# Reading a nanobody interface on a DUF2573 protein

The target is a DUF2573 domain-containing protein from Bacillaceae, possibly a single domain of it. The site lies on helices that mix hydrophobic side chains with polar and charged ones.

Target sequence: MNDQFTEQFDGLIEKYTELLTGENDFELQEKVRYWALYSYIAKSMPALAKHWNATYPEAKQDMIKLIQEIKKLNDDYREQKEKA

Starting binder, a 126-residue nanobody: EVQLVESGGGLVQPGGSLRLSCAASGFTFDQMNTIHWVRRAPGKGEELVARIWPNFDDTYYADSVKGRFTISADISKNTAYLQMNSLRVEDTAVYYCAREDLSDLSLYYGRSNIHWGQGTLVTVSS

Predicted complex (target, then binder):
Amino acid sequence: MNDQFTEQFDGLIEKYTELLTGENDFELQEKVRYWALYSYIAKSMPALAKHWNATYPEAKQDMIKLIQEIKKLNDDYREQKEKA
Amino acid sequence: EVQLVESGGGLVQPGGSLRLSCAASGFTFDQMNTIHWVRRAPGKGEELVARIWPNFDDTYYADSVKGRFTISADISKNTAYLQMNSLRVEDTAVYYCAREDLSDLSLYYGRSNIHWGQGTLVTVSS
């Protein structure tokens, strides 16, 4: 993968993060990447996600916190209900 | 199509117990979703009673029900439960099961990621 692709894909994630949460902080963008990939794995291969959760209980807790953070930001952004 | 069917409501005396069931279809509990029990008493707003992340086996309870209610999920039956013990008159409400899809949080398309059951009535009275 070349640098141009990487930069362009990073732009997609930045915009996606902004559309979900109203924010585009770099650290938040990385959390959104983890959330999105984990969500896909859990849907397509639920046994793998369950095995990972059981194998790494601290990582499981970190994933829960990460998902809760993204969900709270999304909920708060929706509640602001900017209508213009 | 996502569907949630509650059952197990009824009339019970104070101090009694009931177990509510929420049978789900159109998704599986081992995916990225939370299952909620929400109640609405007559003339009151909605109260989140309990929530479970079956994928993580992680739970939350409202302070008003801690120690009395237990939420659980049976993934093989695709069913969630609310065990209600030491019931009080103030627990009287319609209890709703709800599912939130945590893999789809799109704000800009206006889609609800929450699916609701029709509710089951719990009446606690002498």

All structures and binding effects described here are computed predictions, not measurements. Numbering is sequential along each chain, without an antibody scheme.

At the start, the binder's CDR1 loop sets Met32 against target Tyr38, Ser39 and Ile67. CDR2 lays Trp53 and Phe56 on target Ile64 and Ile67, while CDR3 reaches target Trp35, Lys71 and Arg78. Each trial is made on the best design so far and compared with it. Changes are discarded unless said to carry forward.

## The loops across the helical site

Trial 1. Will the target be bound less tightly after Asp30Trp, Phe56Thr, Leu107Ser and Asn113Glu?

Prediction: Yes, less tightly. Binder Phe56 originally lies among target Tyr38, Asn53, Lys60, Met63, Ile64 and Ile67, a patch that threonine is probably too small to cover. The variant has no reliable modelled placement, however, and no single change can be blamed.

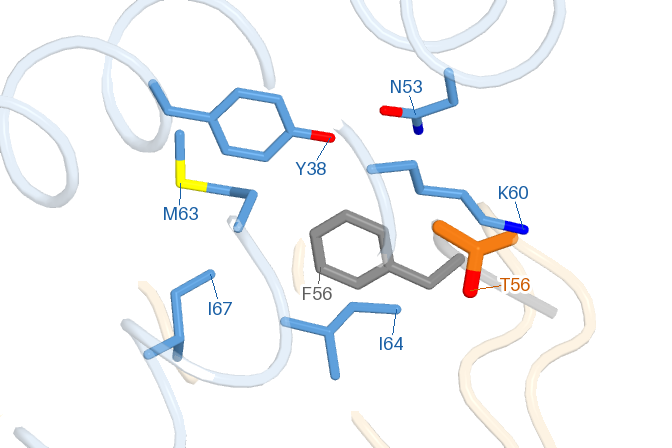
Phe56Thr near target Tyr38, Met63 and Ile64, with the old side chain gray, the new one orange and target residues blue. Throughout, dashed lines are the polar contacts of just the one model drawn; some don't hold up in repeat predictions, and the text doesn't count them.

Trial 2. Does Tyr109Pro help binding, hurt it, or make no difference?

Prediction: It helps greatly, and the change carries forward. Binder Tyr109 has no lasting contact, whereas proline rests against target Lys81 and Glu82. In CDR1, Asp30 gains a salt bridge to target Lys43, and Gln31 meets target Ala42. Proline restricts the backbone, so it may hold CDR3 in a shape that seats the whole binder better.

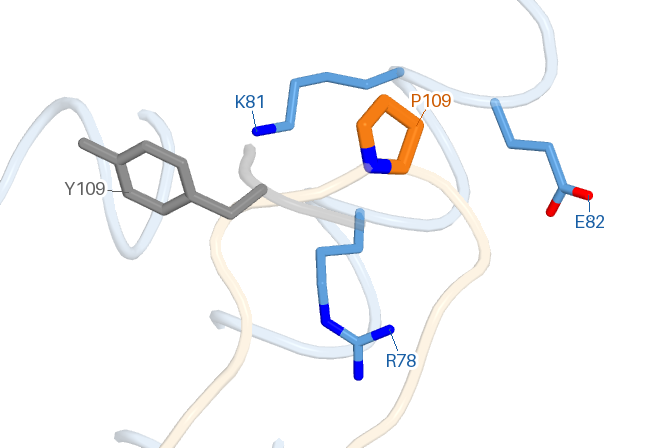
Tyr109Pro near target Arg78, Lys81 and Glu82, with the old binder laid onto the new pose.

Trial 3. What happens to affinity when Phe56Val, Ser106Ile, Pro109Asp and Arg111Lys enter the binder?

Prediction: Affinity falls steeply. No trustworthy pose emerges, so the new contacts are unknown. Losing the aromatic ring against target Tyr38 and Ile64 could contribute, as could replacing proline with a negative charge beside target Glu82.

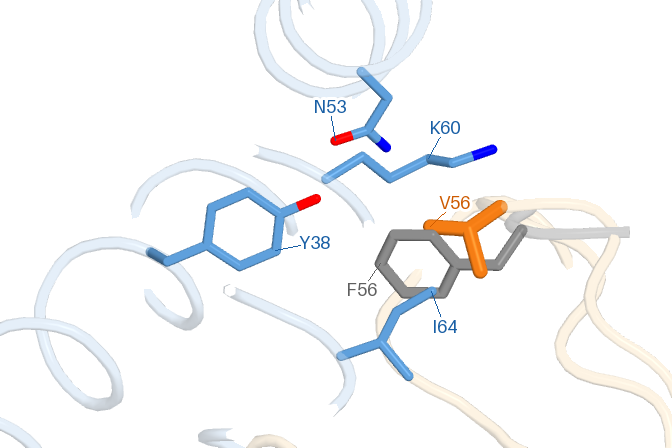
Phe56Val beside target Tyr38, Asn53, Lys60 and Ile64.

Trial 4. If Leu102Phe, Ser106His, Gly110Ser and Ser112Arg were the only differences from the best design so far, would binding remain the same?

Prediction: No, it would decrease greatly. Binder positions 102 and 106 keep their partners, and Ser110 adds a backbone hydrogen bond to target Arg78. Elsewhere, binder Asp101 loses its salt bridge to target Lys43, and binder Leu105 leaves target Ile70. Four larger side chains may together distort CDR3.

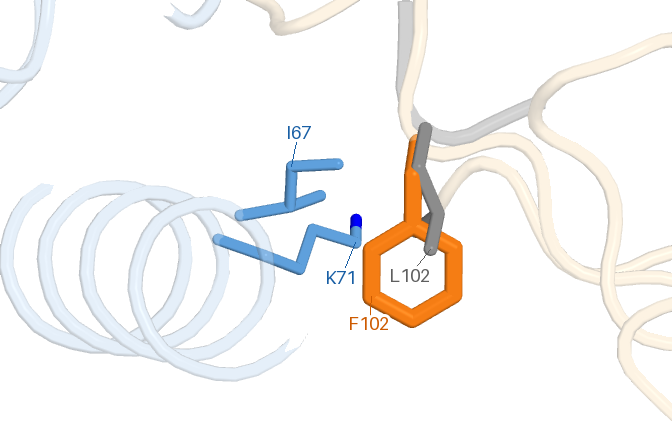
Leu102Phe beside target Ile67 and Lys71.

Trial 5. Would Asp30Gly, Leu102Phe, Pro109Ala and Arg111Glu likely compromise the binder's hold?

Prediction: Yes, the hold likely weakens. Target Lys43 loses its salt bridges to both binder Asp30 and Asp101, and binder Ala109 reaches target Glu82 but not Lys81. Phe102 again keeps leucine's contacts, leaving its own effect unclear.

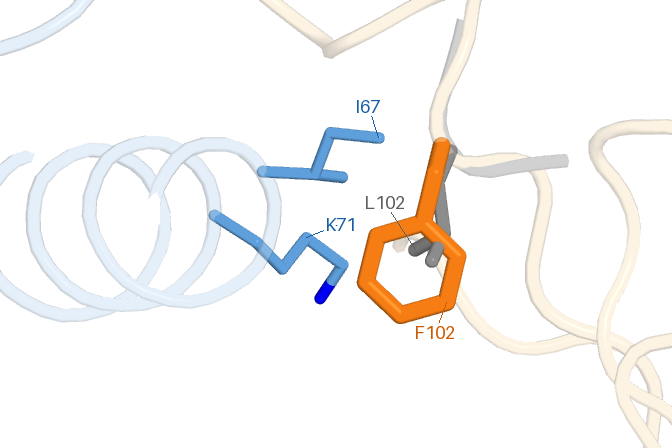
Leu102Phe with target Ile67 and Lys71.

Trial 6. Will the target be held less tightly after Gln31Ile, Phe56Asp, Leu102Glu and Tyr108Ser?

Prediction: Yes, far less tightly. Binder Phe56 and Leu102 ordinarily cover target Ile64 and Ile67 respectively, and burying carboxylates against such oily side chains is probably costly. The variant cannot be placed with confidence, so its contacts cannot confirm this.

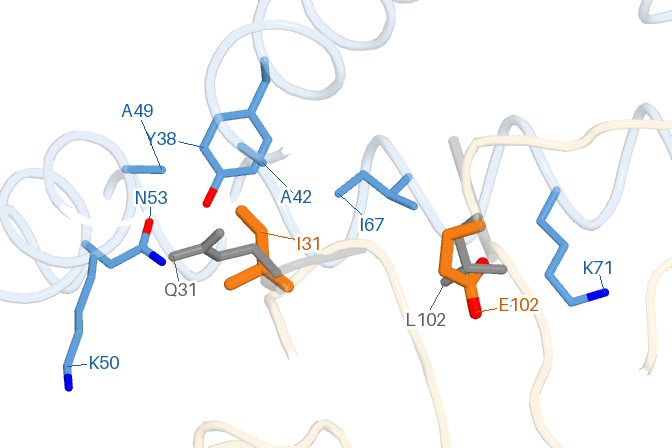
Gln31Ile and Leu102Glu near target Tyr38, Ala42, Ile67 and Lys71, with the variant laid onto the earlier design's pose.

## Around target Leu20 and Lys43

Trial 7. How does Leu107Glu rate: helpful, harmful or neutral?

Prediction: Very harmful. Binder Leu107 lies against target Leu19 and Leu20. Glutamate keeps Leu19 and the backbone hydrogen bond to target Lys81, but loses Leu20. Farther away, binder Asp30 and Gln31 part from target Lys43 and Ala42, so the cost may reflect a wider shift of the binder.

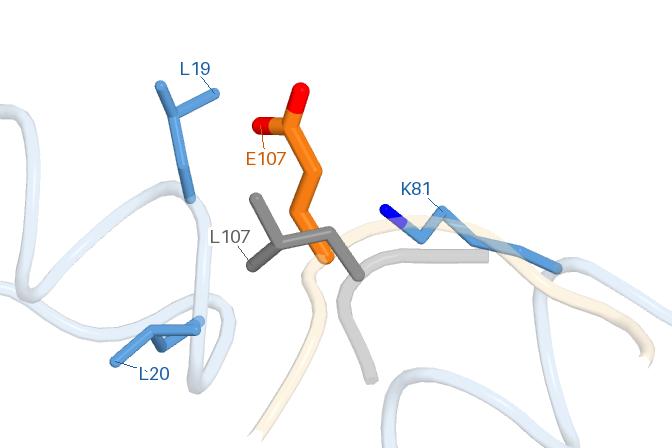
Leu107Glu beside target Leu19, Leu20 and Lys81.

Trial 8. What becomes of affinity when Asp101Trp is introduced?

Prediction: Affinity drops sharply. Binder Asp101 pairs with target Lys43, while the bulky, uncharged tryptophan finds no steady partner. Binder Asp30 also loses Lys43, and Gln31 loses target Ala42, suggesting that the disturbance spreads to CDR1.

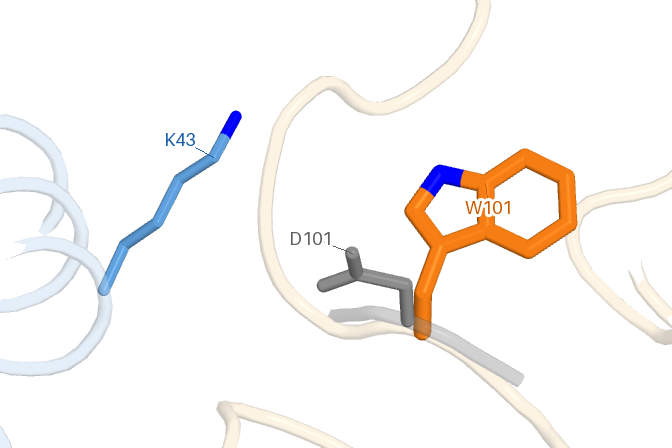
Asp101Trp beside target Lys43.

Trial 9. With Asp30Ser, Met32Ile, Trp53Ile and Ser103Ala as the only differences, would binding stay the same?

Prediction: No, it would increase, and all four changes carry forward. Binder Ile32 retains methionine's contacts with target Tyr38, Ser39 and Ile67, though not Lys43. The other three new residues only graze the target, and both salt bridges to Lys43 disappear.

In exchange, binder Asp58 meets target Ile64, binder Leu105 meets target Lys71, and the backbone of binder Tyr108 hydrogen-bonds to target Arg78. The loops may settle more favorably overall, but no one change can take the credit.

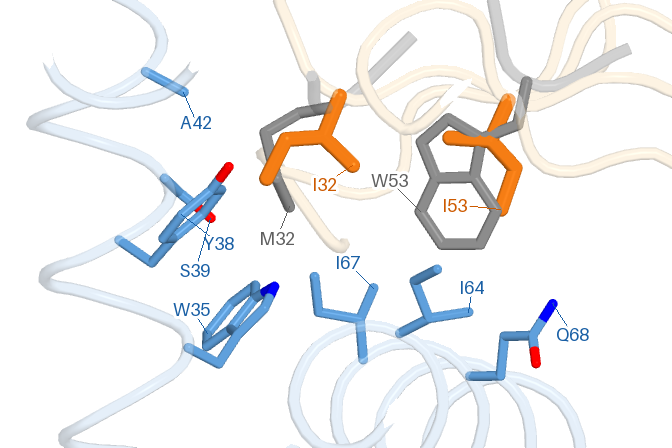
Met32Ile and Trp53Ile near target Tyr38, Ser39, Ile64, Ile67 and Gln68.

Trial 10. Would Leu107Glu, made on this new background, likely compromise the hold?

Prediction: Unlikely; the hold stays about the same, and Leu107 is retained. Glutamate again gives up target Leu20, but nothing is lost elsewhere. The CDR1 contacts that vanish in trial 7 are already absent, which may explain why the same change fares differently.

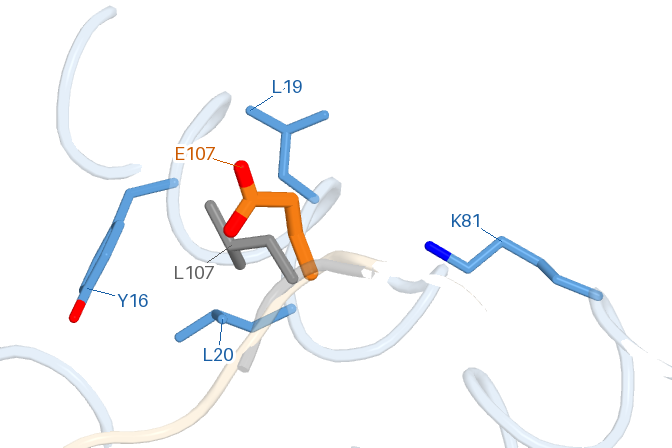
Leu107Glu near target Tyr16, Leu19, Leu20 and Lys81.

## Around target Tyr38, Ile64 and Ile67

Trial 11. Will the target be bound less tightly after Phe56His?

Prediction: Yes, much less tightly. Histidine preserves packing with target Tyr38, Lys60 and Ile64 and the backbone hydrogen bond to Lys60, but loses Asn53, Met63 and Ile67. A smaller, more polar ring seems a poor match for this largely hydrophobic patch.

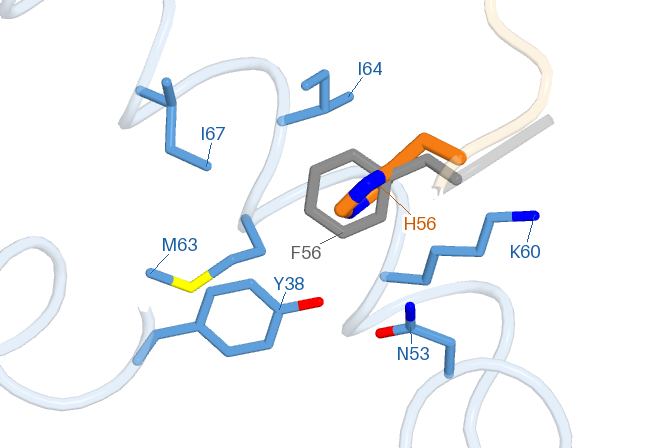
Phe56His among target Tyr38, Asn53, Lys60, Met63, Ile64 and Ile67.

Trial 12. Rate Asp58Leu: does it help, hurt, or leave binding alone?

Prediction: It hurts. Binder Asp58 sits against target Ile64, so leucine might look a natural partner, yet it only brushes Ile64 and Gln68. Added hydrophobicity presumably offers little when the side chain fails to pack.

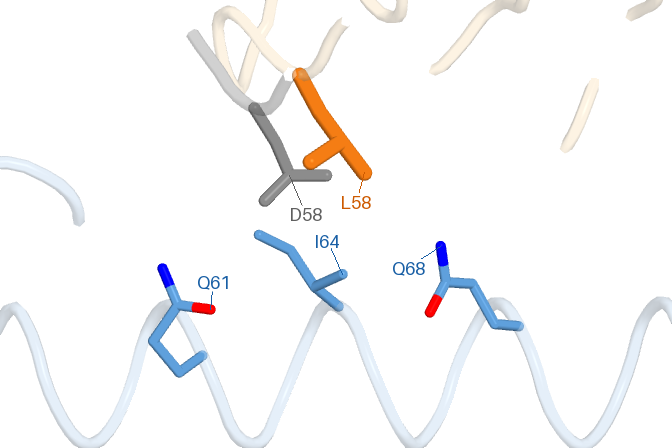
Asp58Leu near target Gln61, Ile64 and Gln68.

Trial 13. What happens to affinity with Ile32Leu, Asp58Gln, Arg111Tyr and Ser112Asn?

Prediction: Affinity falls a long way. Binder Leu32 keeps target Ile67 but loses Tyr38 and Ser39, perhaps because it branches differently from isoleucine. Binder Asn112 lacks serine's hydrogen bonds to target Lys71 and Asp75, and the bond between the backbones of binder Gly110 and target Arg78 breaks. Positions 58 and 111 keep their contacts; any of the losses could matter.

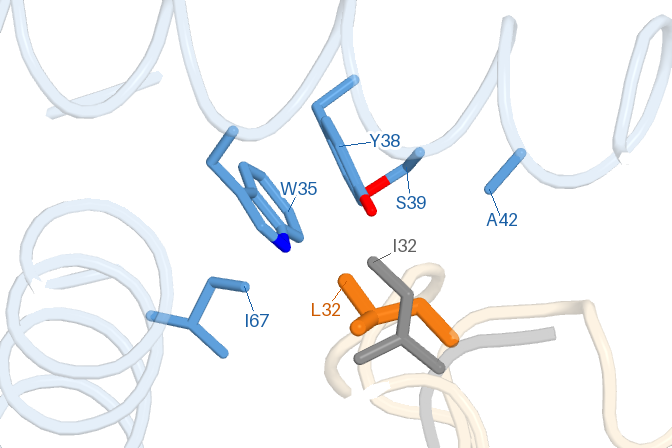
Ile32Leu near target Trp35, Tyr38, Ser39 and Ile67.

Trial 14. If Phe56Thr were the only difference from the best design so far, would binding remain the same?

Prediction: No, it would decrease sharply. Separated from its companions in trial 1, threonine keeps the backbone hydrogen bond to target Lys60 but touches only Lys60 and Ile64. Losing target Tyr38, Asn53, Met63 and Ile67 suggests that this position depends on the ring's reach.

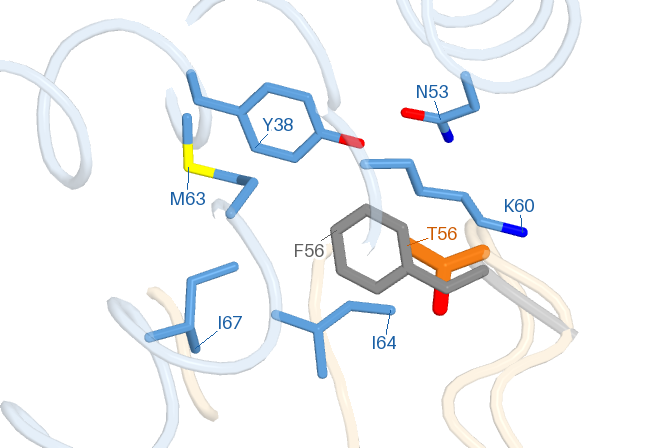
Phe56Thr among target Tyr38, Lys60, Met63, Ile64 and Ile67.

Trial 15. Are Ile32Phe, Ala103Leu, Tyr108Gly and Pro109Phe likely to loosen the binder's hold?

Prediction: Yes, probably severely. Binder positions 32 and 103 both lie near target Ser39, where larger side chains could crowd. Adding glycine and removing proline could also slacken CDR3 beside target Arg78 and Lys81. Without a dependable pose, both ideas remain conjecture.

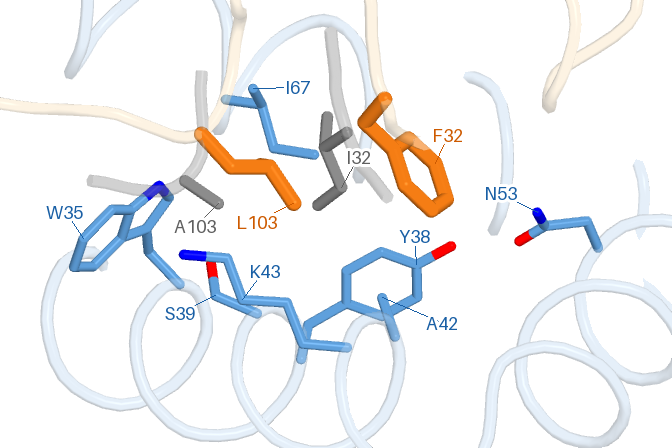
Ile32Phe and Ala103Leu near target Trp35, Tyr38, Ser39 and Ile67.

Trial 16. Will the binder grip the target less tightly after Phe56Trp?

Prediction: Yes, far less tightly. Tryptophan keeps most of phenylalanine's packing and adds a hydrogen bond to target Tyr38. However, it loses target Asn53 and the backbone bond to Lys60, while binder Gly110 loses its bond to the backbone of target Arg78. The larger ring may fit only by displacing the binder.

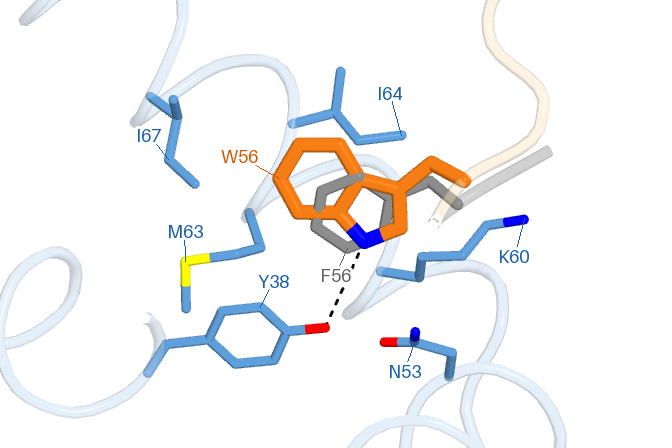
Phe56Trp among target Tyr38, Asn53, Lys60, Met63 and Ile64.

## Around target Asn74 and Pro46

Trial 17. How does affinity respond to Ala103Glu, Leu105Tyr, Ser106Gly and Tyr108Gln?

Prediction: Affinity falls heavily. Binder Tyr105 adds target Leu20 to leucine's contacts, and Glu103 settles against target Ser39. But Gly106 loses serine's backbone hydrogen bond to target Asn74 and its packing against Arg78, and binder Leu107 no longer bonds to target Lys81. A shifted or more flexible loop may outweigh the added contact.

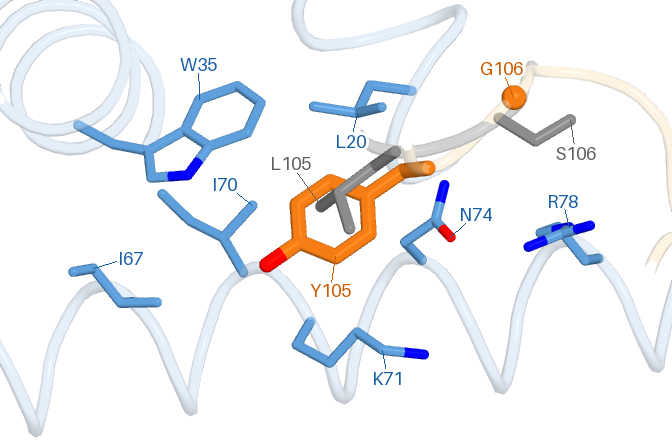
Leu105Tyr and Ser106Gly near target Leu20, Trp35, Asn74 and Arg78.

Trial 18. Is Ser30Leu helpful, harmful or neutral?

Prediction: Harmful. Binder Ser30 only skims target Ala42 and Pro46, whereas leucine makes firm contact with Pro46. The contacts do not explain this result.

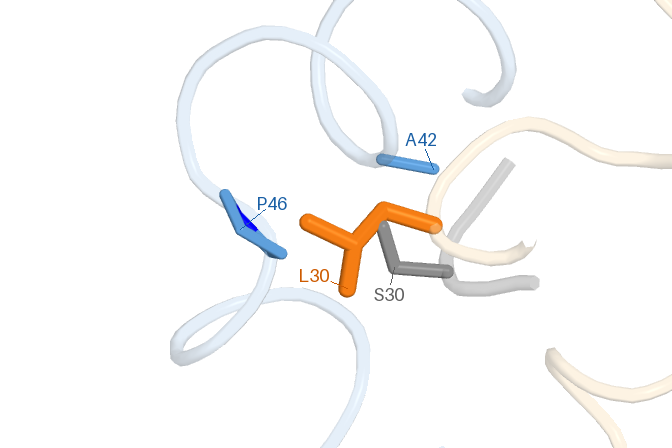
Ser30Leu beside target Ala42 and Pro46.

## The whole interface

The best design overall comes from trial 9 and carries Asp30Ser, Met32Ile, Trp53Ile, Ser103Ala and Tyr109Pro. It is predicted to bind far better than the start, with moderate confidence in the modelled interface.

Final sequence: EVQLVESGGGLVQPGGSLRLSCAASGFTFSQINTIHWVRRAPGKGEELVARIIPNFDDTYYADSVKGRFTISADISKNTAYLQMNSLRVEDTAVYYCAREDLADLSLYPGRSNIHWGQGTLVTVSS

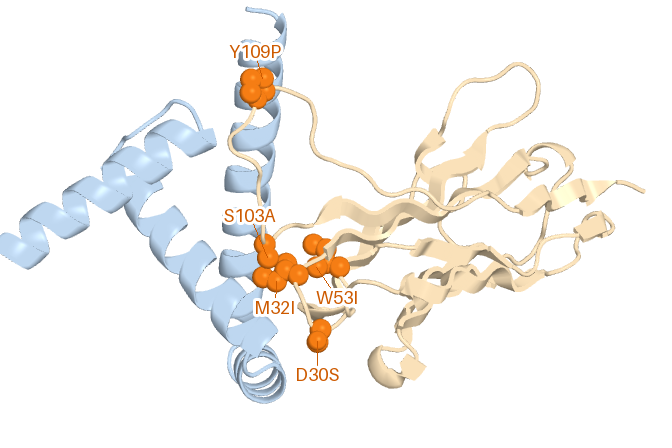
The final complex, with the target pale blue, the binder pale orange and side chains that differ from the start as orange spheres.

The predictions favor phenylalanine at binder position 56, covering the patch around target Tyr38, Met63, Ile64 and Ile67. Histidine, threonine and tryptophan each fare far worse there. They also favor proline at 109, against target Lys81 and Glu82, the only change to bring a predicted gain alone.

In the favored design, binder Ile32 spans target Tyr38, Ser39 and Ile67, while binder Leu102 and Leu105 supply hydrophobic packing around target Trp35, Ile67 and Ile70. The CDR3 backbone from 106 to 111 hydrogen-bonds to target Asn74, Arg78 and Lys81, and binder Glu100 and Ser112 give target Lys71 polar partners. The individual worth of these contacts is less certain.

The predictions argue against leucine at binder positions 30 and 58 and tryptophan at 101. Leucine is the safer choice at 107, where tolerance of glutamate depends on the background. Overall, they favor side chains that fit and preserve the loops' backbone contacts over those that simply add bulk.